Biochemist: The target is FliT, a flagellar biosynthesis protein from Lonsdalea, and the binder is a nanobody.

The target sequence is: MEASKSVLACYQQILELSDRMLALAKKTKWAELIEVEQLYLEAVGLLPGLIEYNNKVSSVEQRRIKQCLDTILENETLITQLLESRMNELRGLIGQSVRQQSVNAAYHKFADGDSMLPGGGKE

The starting nanobody is: QVQLQESGGGLVQAGGSLRLSCAASGSIVSFLMSGWYRQAPGKQRELVAVIFRRRTLYADSVKGRFTISRDNAKNTVYLQMDSLRPEDTAVYYCNAIEASNLGQEYWGQGTQVTVSS

Backbone model:
């Protein structure tokens, strides 16, 4: 049964996808992580307008949404750390491999967002 | 009060390029997410590109042609639009969700992009 989608339900969906991404990163399943990332970002892209449409969010719902967001951001940090660790390990190997191609693709998607490049150390 | 202001729209021939900017005016706030949406006459507003933390997402119709980017120092989000087609004609809106207040989102007023044959 599909009820009216709420902002909280949308954040809960984003959290579920974020947890899946972390699990895939821990298992080094980088190609699958990229596929789940598409679903994750599609869910994030649905937030605009949904907030506008739903008018107001109760203080209880706001607290629950914040709990979801806090976990989502924690997952983002852990996924990034796992990717950076794997990239560093793989850079120690001369010559490129199929696994390196998958990690490179995932790394470039994460690195294209907010800066982890030179000057990004203030995070 | 924060307002988003788009700029960079206009008329361009097919195959050409435009770069849209979305700058916050008023108080400086930190944004969790920013994105570009577009609406052609008689159609629903659709997602074009989203930037969330370090991740980007593009609509299938613009992949490989459009690039979203962010300048945190200027609190500005850009949309580089290359290889423009008449189908890209629309009003382009930027959107942002405030990092410290999850119920607060902002929309720009829109900028017209017109791509002629």
């Amino acid at each position: 049964m599909e009820a009216s989608k709420s902002v909280l339900a949308c954040y809960q969906q984003i959290l579920e996808l974020s947890d899946r991404m972390l699990a895939l990163a821990k298992k080094t399943k980088w190609a699958e992580l990229i596929e789940v990332e598409q679903l994750y970002l599609e869910a994030v892209g649905l937030l605009p307008g949904l907030i506008e449409y739903n008018n107001k969010v109760s203080s209880v719902e706001q607290r629950r949404i914040k709990q979801c967001l806090d976990t989502i951001l924690e997952n983002e940090t852990l996924i990034t750390q796992l990717l950076e660790s794997r990239m560093n390990e793989l850079r120690g190997l001369i010559g490129q491999s199929v696994r390196q191609q998958s990690v490179n693709a995932a790394y470039h998607k994460f690195a294209d967002g907010d800066s982890m490049l030179p000057g990004g150390g203030k995070e | 009060q924060v307002q988003l202001q788009e700029s960079g729209g206009g008329l361009v021939q097919a195959g050409g390029s435009l770069r849209l900017s979305c700058a916050a005016s008023g108080s400086i706030v930190s944004f969790l997410m920013s994105g570009w949406y577009r609406q052609a006459p008689g159609k629903q507003r659709e997602l074009v590109a989203v930037i969330f933390r370090r991740r980007t997402l593009y609509a299938d119709s613009v992949k490989g042609r459009f690039t979203i980017s962010r300048d945190n120092a200027k609190n500005t989000v850009y949309l580089q639009m290359d290889s423009l087609r008449p189908e890209d004609t629309a009003v382009y809106y930027c959107n942002a969700i405030e990092a410290s207040n999850l119920g607060q989102e902002y929309w720009g007023q829109g900028t017209q992009v017109t791509v002629s044959s």

Where does the nanobody sit?

Structural biologist: Against a helical surface of FliT that mixes hydrophobic side chains with glutamates. Every structure and outcome here comes from computation, not from measurement. Residues are numbered sequentially along each chain, without an antibody numbering scheme.

Biochemist: The first trial puts valine in place of Ile97, in the nanobody's CDR3 loop. What happens?

Structural biologist: Predicted binding is reduced. Ile97 rests against a hydrophobic patch formed by the target's Leu47, Pro48 and Ile51. Valine is a carbon smaller and may fill that space less well, but this variant cannot be placed reliably on the target, so its contacts are unknown. Isoleucine stays.

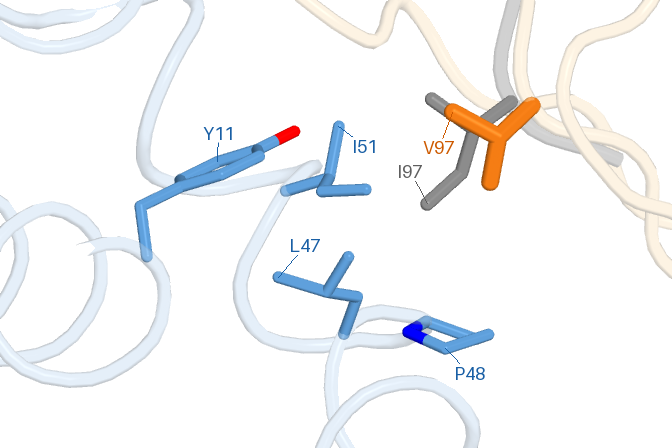
Valine in place of Ile97, with the old side chain gray, the new one orange, and target residues Tyr11, Leu47, Pro48 and Ile51 blue. Dashes in these pictures mark polar contacts in a single prediction; a bond that most other predictions lack is treated as absent in the text.

Biochemist: And leucine in place of Ile97?

Structural biologist: Predicted binding is essentially unchanged. Leucine meets the same target residues, Leu47, Pro48 and Ile51. Taken with valine, this suggests that hydrophobic volume matters more here than where the side chain branches. The starting sequence remains the working design.

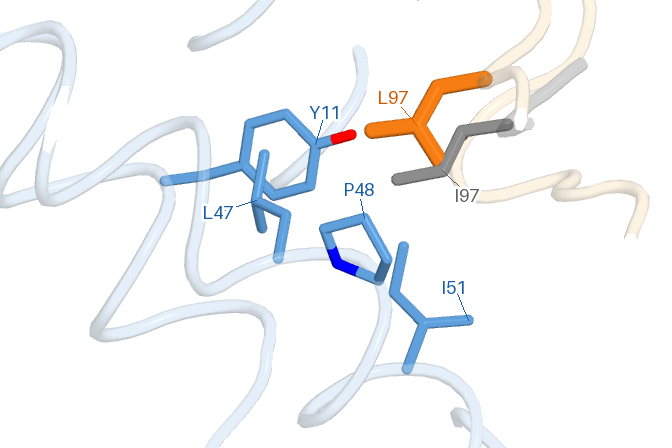
Leucine in place of Ile97, with the target's Leu47, Pro48 and Ile51.

Biochemist: In CDR2, what about isoleucine in place of Arg54?

Structural biologist: It comes out about level in the prediction. Arg54 lies against the target's Phe110 and Met116, whereas isoleucine finds no consistent partner. Those contacts apparently contribute little, and the mutation is not kept.

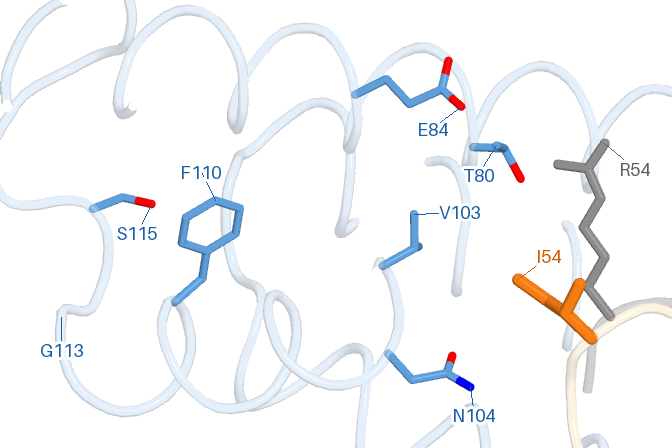
Isoleucine in place of Arg54, with target residues including Thr80, Glu84 and Phe110.

Biochemist: The next trial combines tyrosine in place of Leu57, in CDR2, with serine in place of Gly103, in CDR3.

Structural biologist: The modelled interaction gets much stronger. Tyrosine keeps leucine's contacts with the target's Leu41 and Glu42 and also reaches Gln38, plausibly because a ring with a hydroxyl suits this partly polar surface. Gly103 only grazes the target's Ile51, while serine rests against its Val57. The binder's Glu105 also gains packing against target Glu52. Both mutations enter the working design, though their contributions cannot be separated.

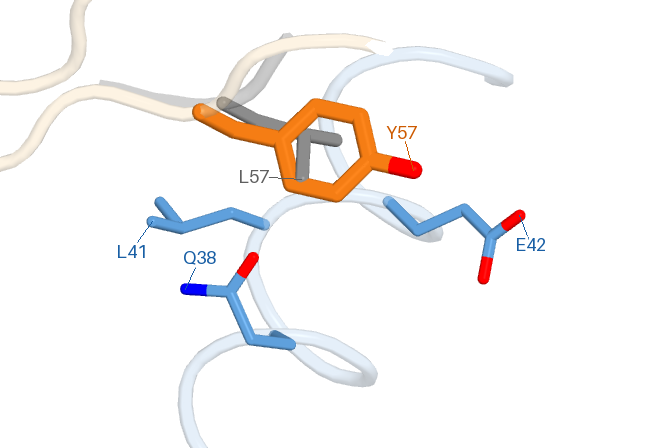
Tyrosine in place of Leu57, with the target's Gln38, Leu41 and Glu42.

Biochemist: How does serine in place of Met33, in CDR1, fare?

Structural biologist: It comes out ahead in the prediction and is carried forward. Methionine leans on the target's Val44, which serine hardly reaches, so the contacts do not explain the gain. Perhaps a smaller side chain lets its neighbours settle more comfortably.

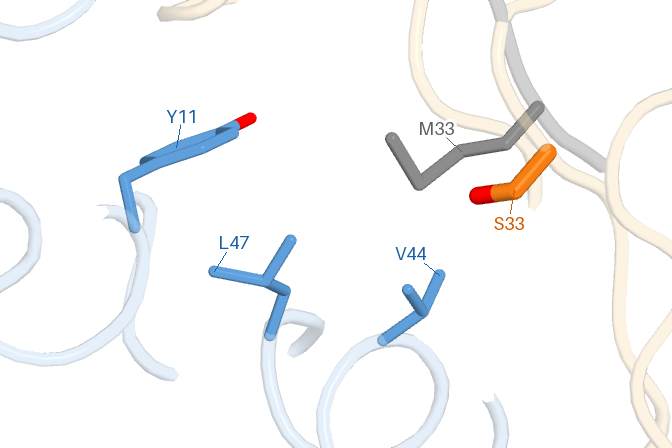
Serine in place of Met33, with the target's Tyr11, Val44 and Leu47.

Biochemist: What about serine in place of Arg53 together with proline in place of Arg55, both in CDR2?

Structural biologist: That is expected to be a far weaker binder. Arg53 touches the target's Leu73, while Arg55 lies along its Leu41 and forms salt bridges with Glu37 and Glu76. The variant has no dependable placement on the target. Lost charge pairing is a likely cause, and proline may distort the loop, but neither mutation can be blamed alone. Both arginines stay.

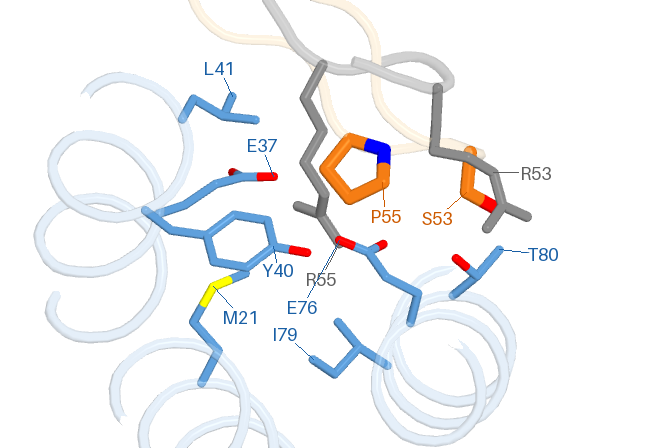
Serine in place of Arg53 and proline in place of Arg55, with the target's Glu37, Tyr40, Leu41 and Glu76.

Biochemist: Next is methionine in place of Leu32, in CDR1, with tyrosine in place of Ser103.

Structural biologist: The modelled interaction stays about as strong. Methionine keeps leucine's contact with the target's Leu69 and adds Tyr11. Ser103 here only brushes the target's Ile51, Val57 and Gln62, whereas tyrosine lies against Gln62 and hydrogen bonds to it. The added contacts bring no net benefit, and neither mutation is adopted.

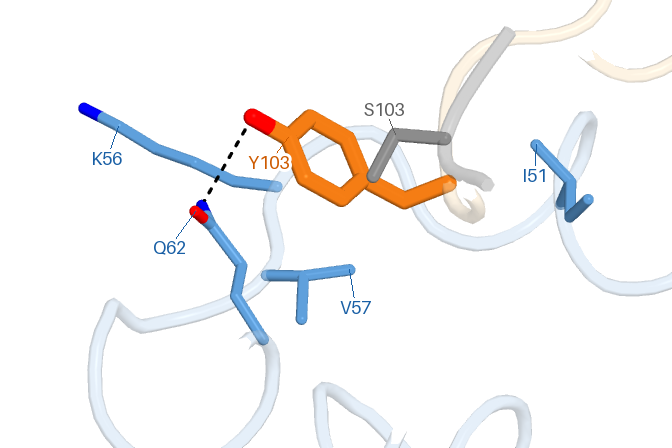
Tyrosine in place of Ser103, with the target's Ile51, Val57 and Gln62.

Biochemist: What does tyrosine in place of Arg55 do?

Structural biologist: Predicted binding is sharply reduced. Tyrosine still lies against the target's Glu37, Leu41 and Glu76, but a neutral ring cannot form arginine's salt bridges. The binder's Arg54 now pairs with target Glu76 and hydrogen bonds to Thr80, without making up the loss. That points to a need for positive charge at position 55 itself, so Arg55 remains.

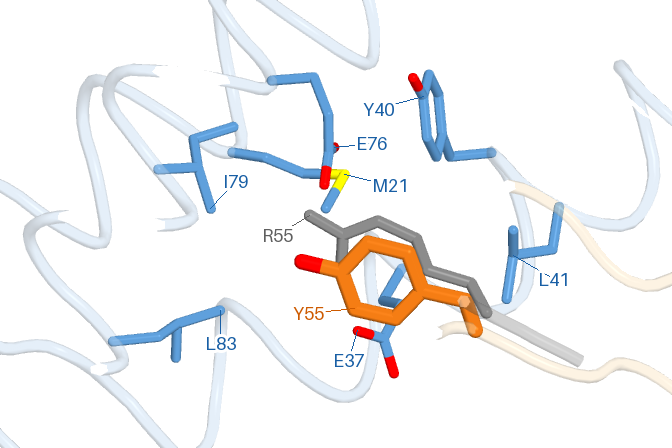
Tyrosine in place of Arg55, with the target's Glu37, Leu41 and Glu76.

Biochemist: And tyrosine in place of Leu32?

Structural biologist: It falls behind in the prediction. Tyrosine retains the contact with the target's Leu69 and adds Tyr11, as methionine does, but the nanobody shifts and its Arg53 loses touch with target Leu73. The bulky, rigid ring may be harder to accommodate than an aliphatic chain. The working design keeps leucine.

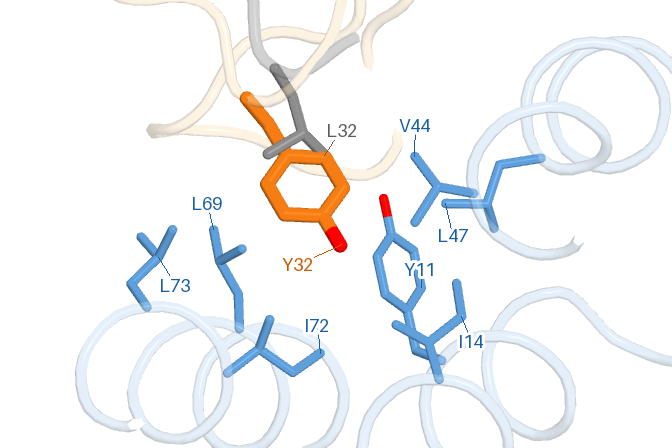
Tyrosine in place of Leu32, with the target's Tyr11, Leu69 and Leu73.

Biochemist: How about histidine in place of Tyr57?

Structural biologist: The modelled interaction gets weaker. Tyrosine spreads across the target's Gln38, Leu41 and Glu42, here with a hydrogen bond to Glu42. Histidine still rests on Leu41 and Glu42 but hydrogen bonds to Gln38 instead. Like leucine, it lacks the packing against Gln38, so tyrosine's wider coverage may be what matters. Tyr57 stays.

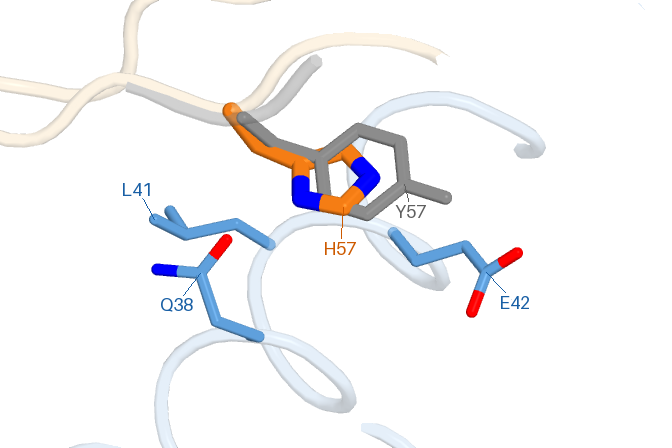
Histidine in place of Tyr57, with the target's Gln38, Leu41 and Glu42.

Biochemist: Back in CDR3, what comes of proline in place of Leu102?

Structural biologist: Predicted binding is improved. Leucine contacts the target's Ile65 and Leu69. Proline keeps both, settles against the target's Tyr11, and makes a backbone hydrogen bond to it. Its ring restricts the backbone, which may hold the loop in a suitable shape while still offering a nonpolar surface. Pro102 joins the working design.

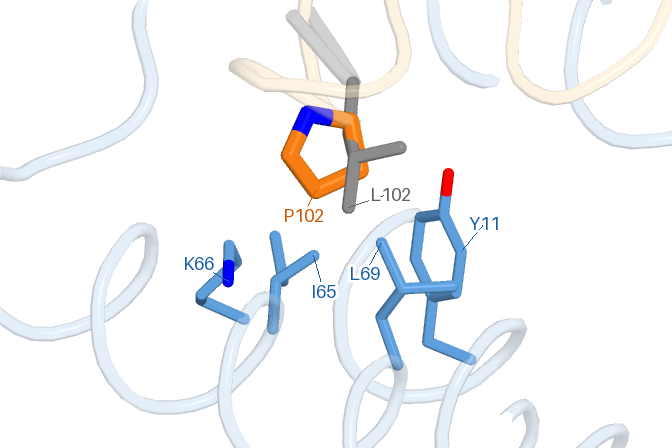
Proline in place of Leu102, with the target's Tyr11, Ile65, Lys66 and Leu69.

Biochemist: What about glutamine in place of Arg55?

Structural biologist: This is expected to be a weaker binder. Glutamine touches the target's Leu41 and hydrogen bonds to Glu37, but gives up the salt bridges to Glu37 and Glu76 and the contact with Tyr40. Elsewhere in the binder, Arg53 pairs with target Glu76 as Phe52 loses contact with it, and Tyr57 hydrogen bonds to target Glu42. Polarity alone seems not to replace the charge, so arginine is retained.

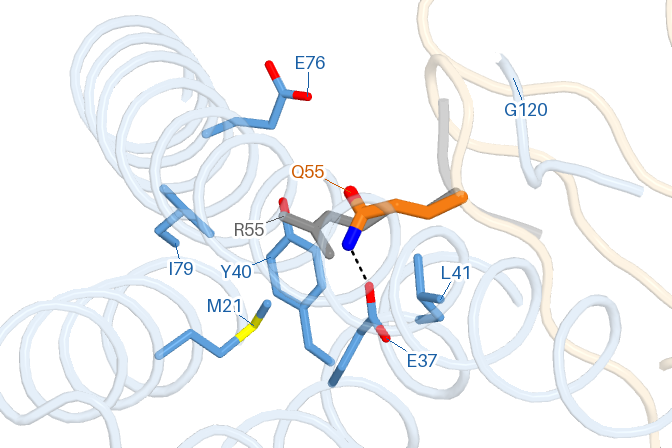
Glutamine in place of Arg55, with the target's Glu37, Tyr40, Leu41 and Glu76.

Biochemist: And next door, asparagine in place of Arg54?

Structural biologist: There is no clear change in predicted binding. In the working design, Arg54 only skims the target's Thr80 and Glu84, and asparagine makes no lasting contact. There seems to be little to lose, and the mutation is set aside.

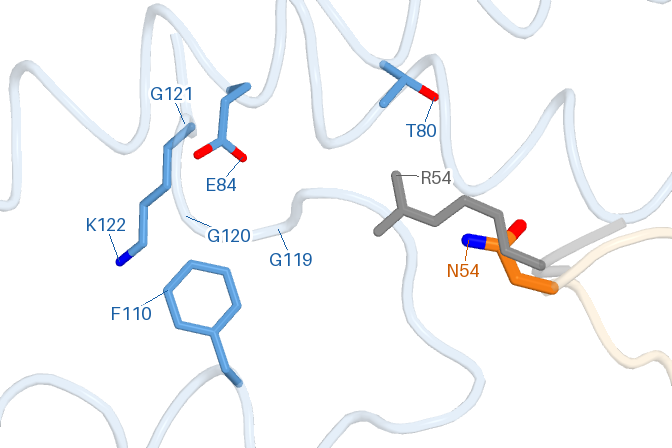
Asparagine in place of Arg54, with the target's Thr80, Glu84 and Phe110.

Biochemist: What happens with proline in place of Thr56, also in CDR2?

Structural biologist: It comes out behind in the prediction. Either residue only grazes the target's Leu41, so the effect is probably indirect. The binder's Arg55 loses its packing against target Glu76, while Arg53 gains a salt bridge to that glutamate, suggesting that proline rearranges the loop. Threonine stays.

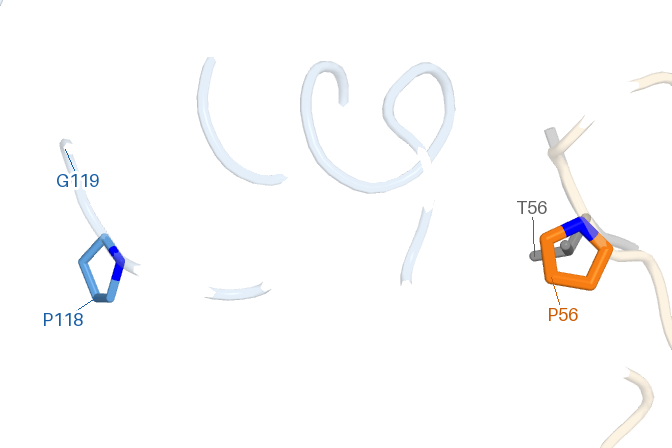
Proline in place of Thr56, with the target's Pro118 and Gly119.

Biochemist: In the same loop, how does alanine in place of Phe52 do?

Structural biologist: Predicted binding is reduced. The phenylalanine ring sits among the target's Tyr40, Leu41, Ile72 and Glu76, whereas alanine scarcely reaches Leu41 and probably leaves a gap. The binder's Arg53 also loses its packing against target Leu73 and Glu76. New hydrogen bonds, from the Thr56 backbone to target Gln38 and from Tyr57 to target Glu42, do not compensate. Phe52 is kept.

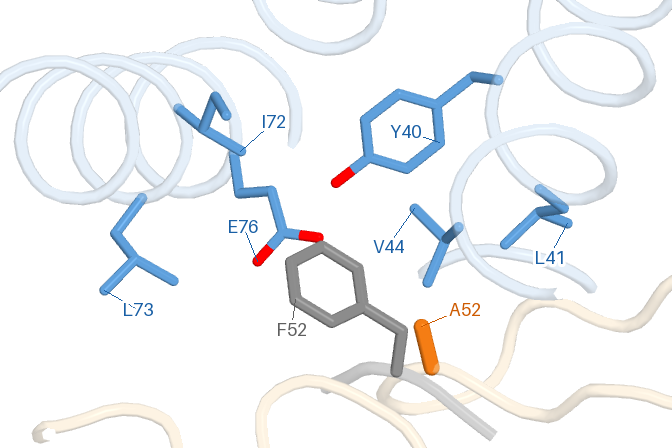
Alanine in place of Phe52, with the target's Tyr40, Leu41, Ile72 and Glu76.

Biochemist: What about tyrosine in place of Arg54?

Structural biologist: The prediction puts it about level with the working design. Tyrosine trades arginine's glancing contacts with the target's Thr80 and Glu84 for a hydrogen bond to Thr80. At the edge of an interface, such a bond may be worth little more than one to water. Arginine remains.

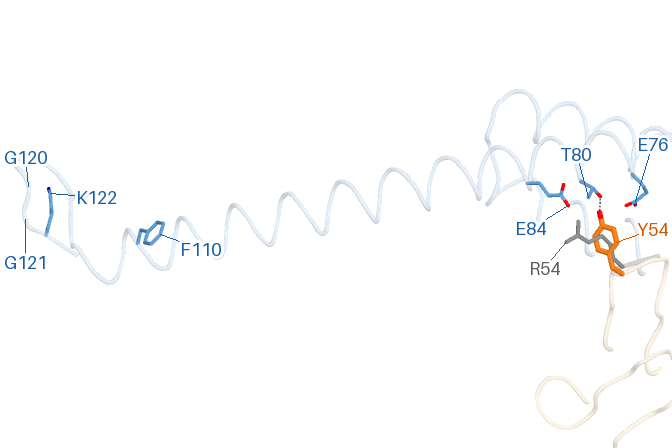
Tyrosine in place of Arg54, with the target's Glu76, Thr80 and Glu84.

Biochemist: And serine in place of Glu105, in CDR3?

Structural biologist: The modelled interaction gets stronger, and the mutation is kept. Glu105 lies against the target's Pro48, Ile51 and Glu52 and hydrogen bonds to the Glu52 backbone, but this brings negative charges close together. Serine only brushes Pro48 and Ile51, so relief of repulsion probably outweighs the lost contacts. Elsewhere, the binder's Arg55 reaches target Met21, while its Tyr37 and Arg53 lose packing against target Gly45 and Leu73, respectively.

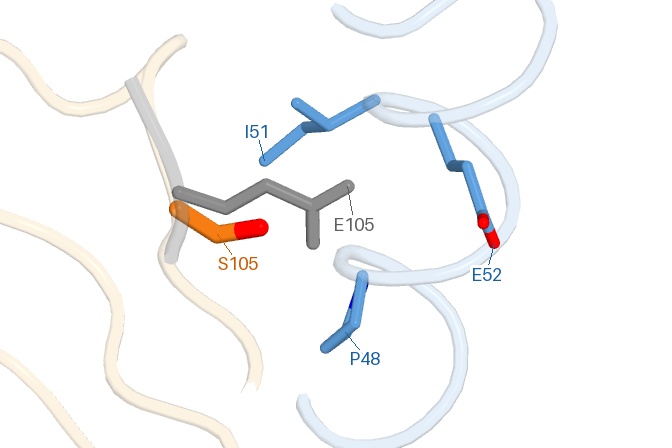
Serine in place of Glu105, with the target's Pro48, Ile51 and Glu52.

Biochemist: Which design comes out best overall?

Structural biologist: The one with serine in place of Met33, Gly103 and Glu105, tyrosine in place of Leu57, and proline in place of Leu102. It is expected to be a much stronger binder than the starting nanobody, and its interface is predicted with confidence.

Its sequence is: QVQLQESGGGLVQAGGSLRLSCAASGSIVSFLSSGWYRQAPGKQRELVAVIFRRRTYYADSVKGRFTISRDNAKNTVYLQMDSLRPEDTAVYYCNAIEASNPSQSYWGQGTQVTVSS

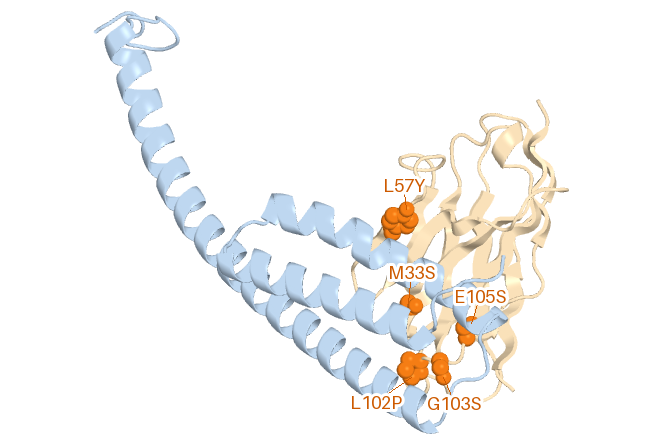
The whole final complex, with the target pale blue, the binder pale orange, and side chains that differ from the start as orange spheres.

Biochemist: So what does this target want from a binder?

Structural biologist: In CDR2, the predictions favor arginine at 55 to pair with the target's Glu37 and Glu76, a large hydrophobic ring at 52 against its Tyr40, Leu41 and Ile72, and tyrosine at 57 across its Gln38, Leu41 and Glu42. In CDR3, they favor isoleucine or leucine at 97 on the patch around target Pro48, and proline at 102 beside target Tyr11. Serine suits binder positions 33 and 105, an aliphatic chain suits 32, and 54 tolerates every replacement tried. The framework also takes part, with Tyr37 and Trp107 against target Pro48 and Arg45 paired with target Glu52, though no trial tests these.

The predictions argue against removing the charge at binder position 55, shrinking 52 or 97, and putting tyrosine at 32, proline at 56, or an acidic side chain beside the target's Glu52.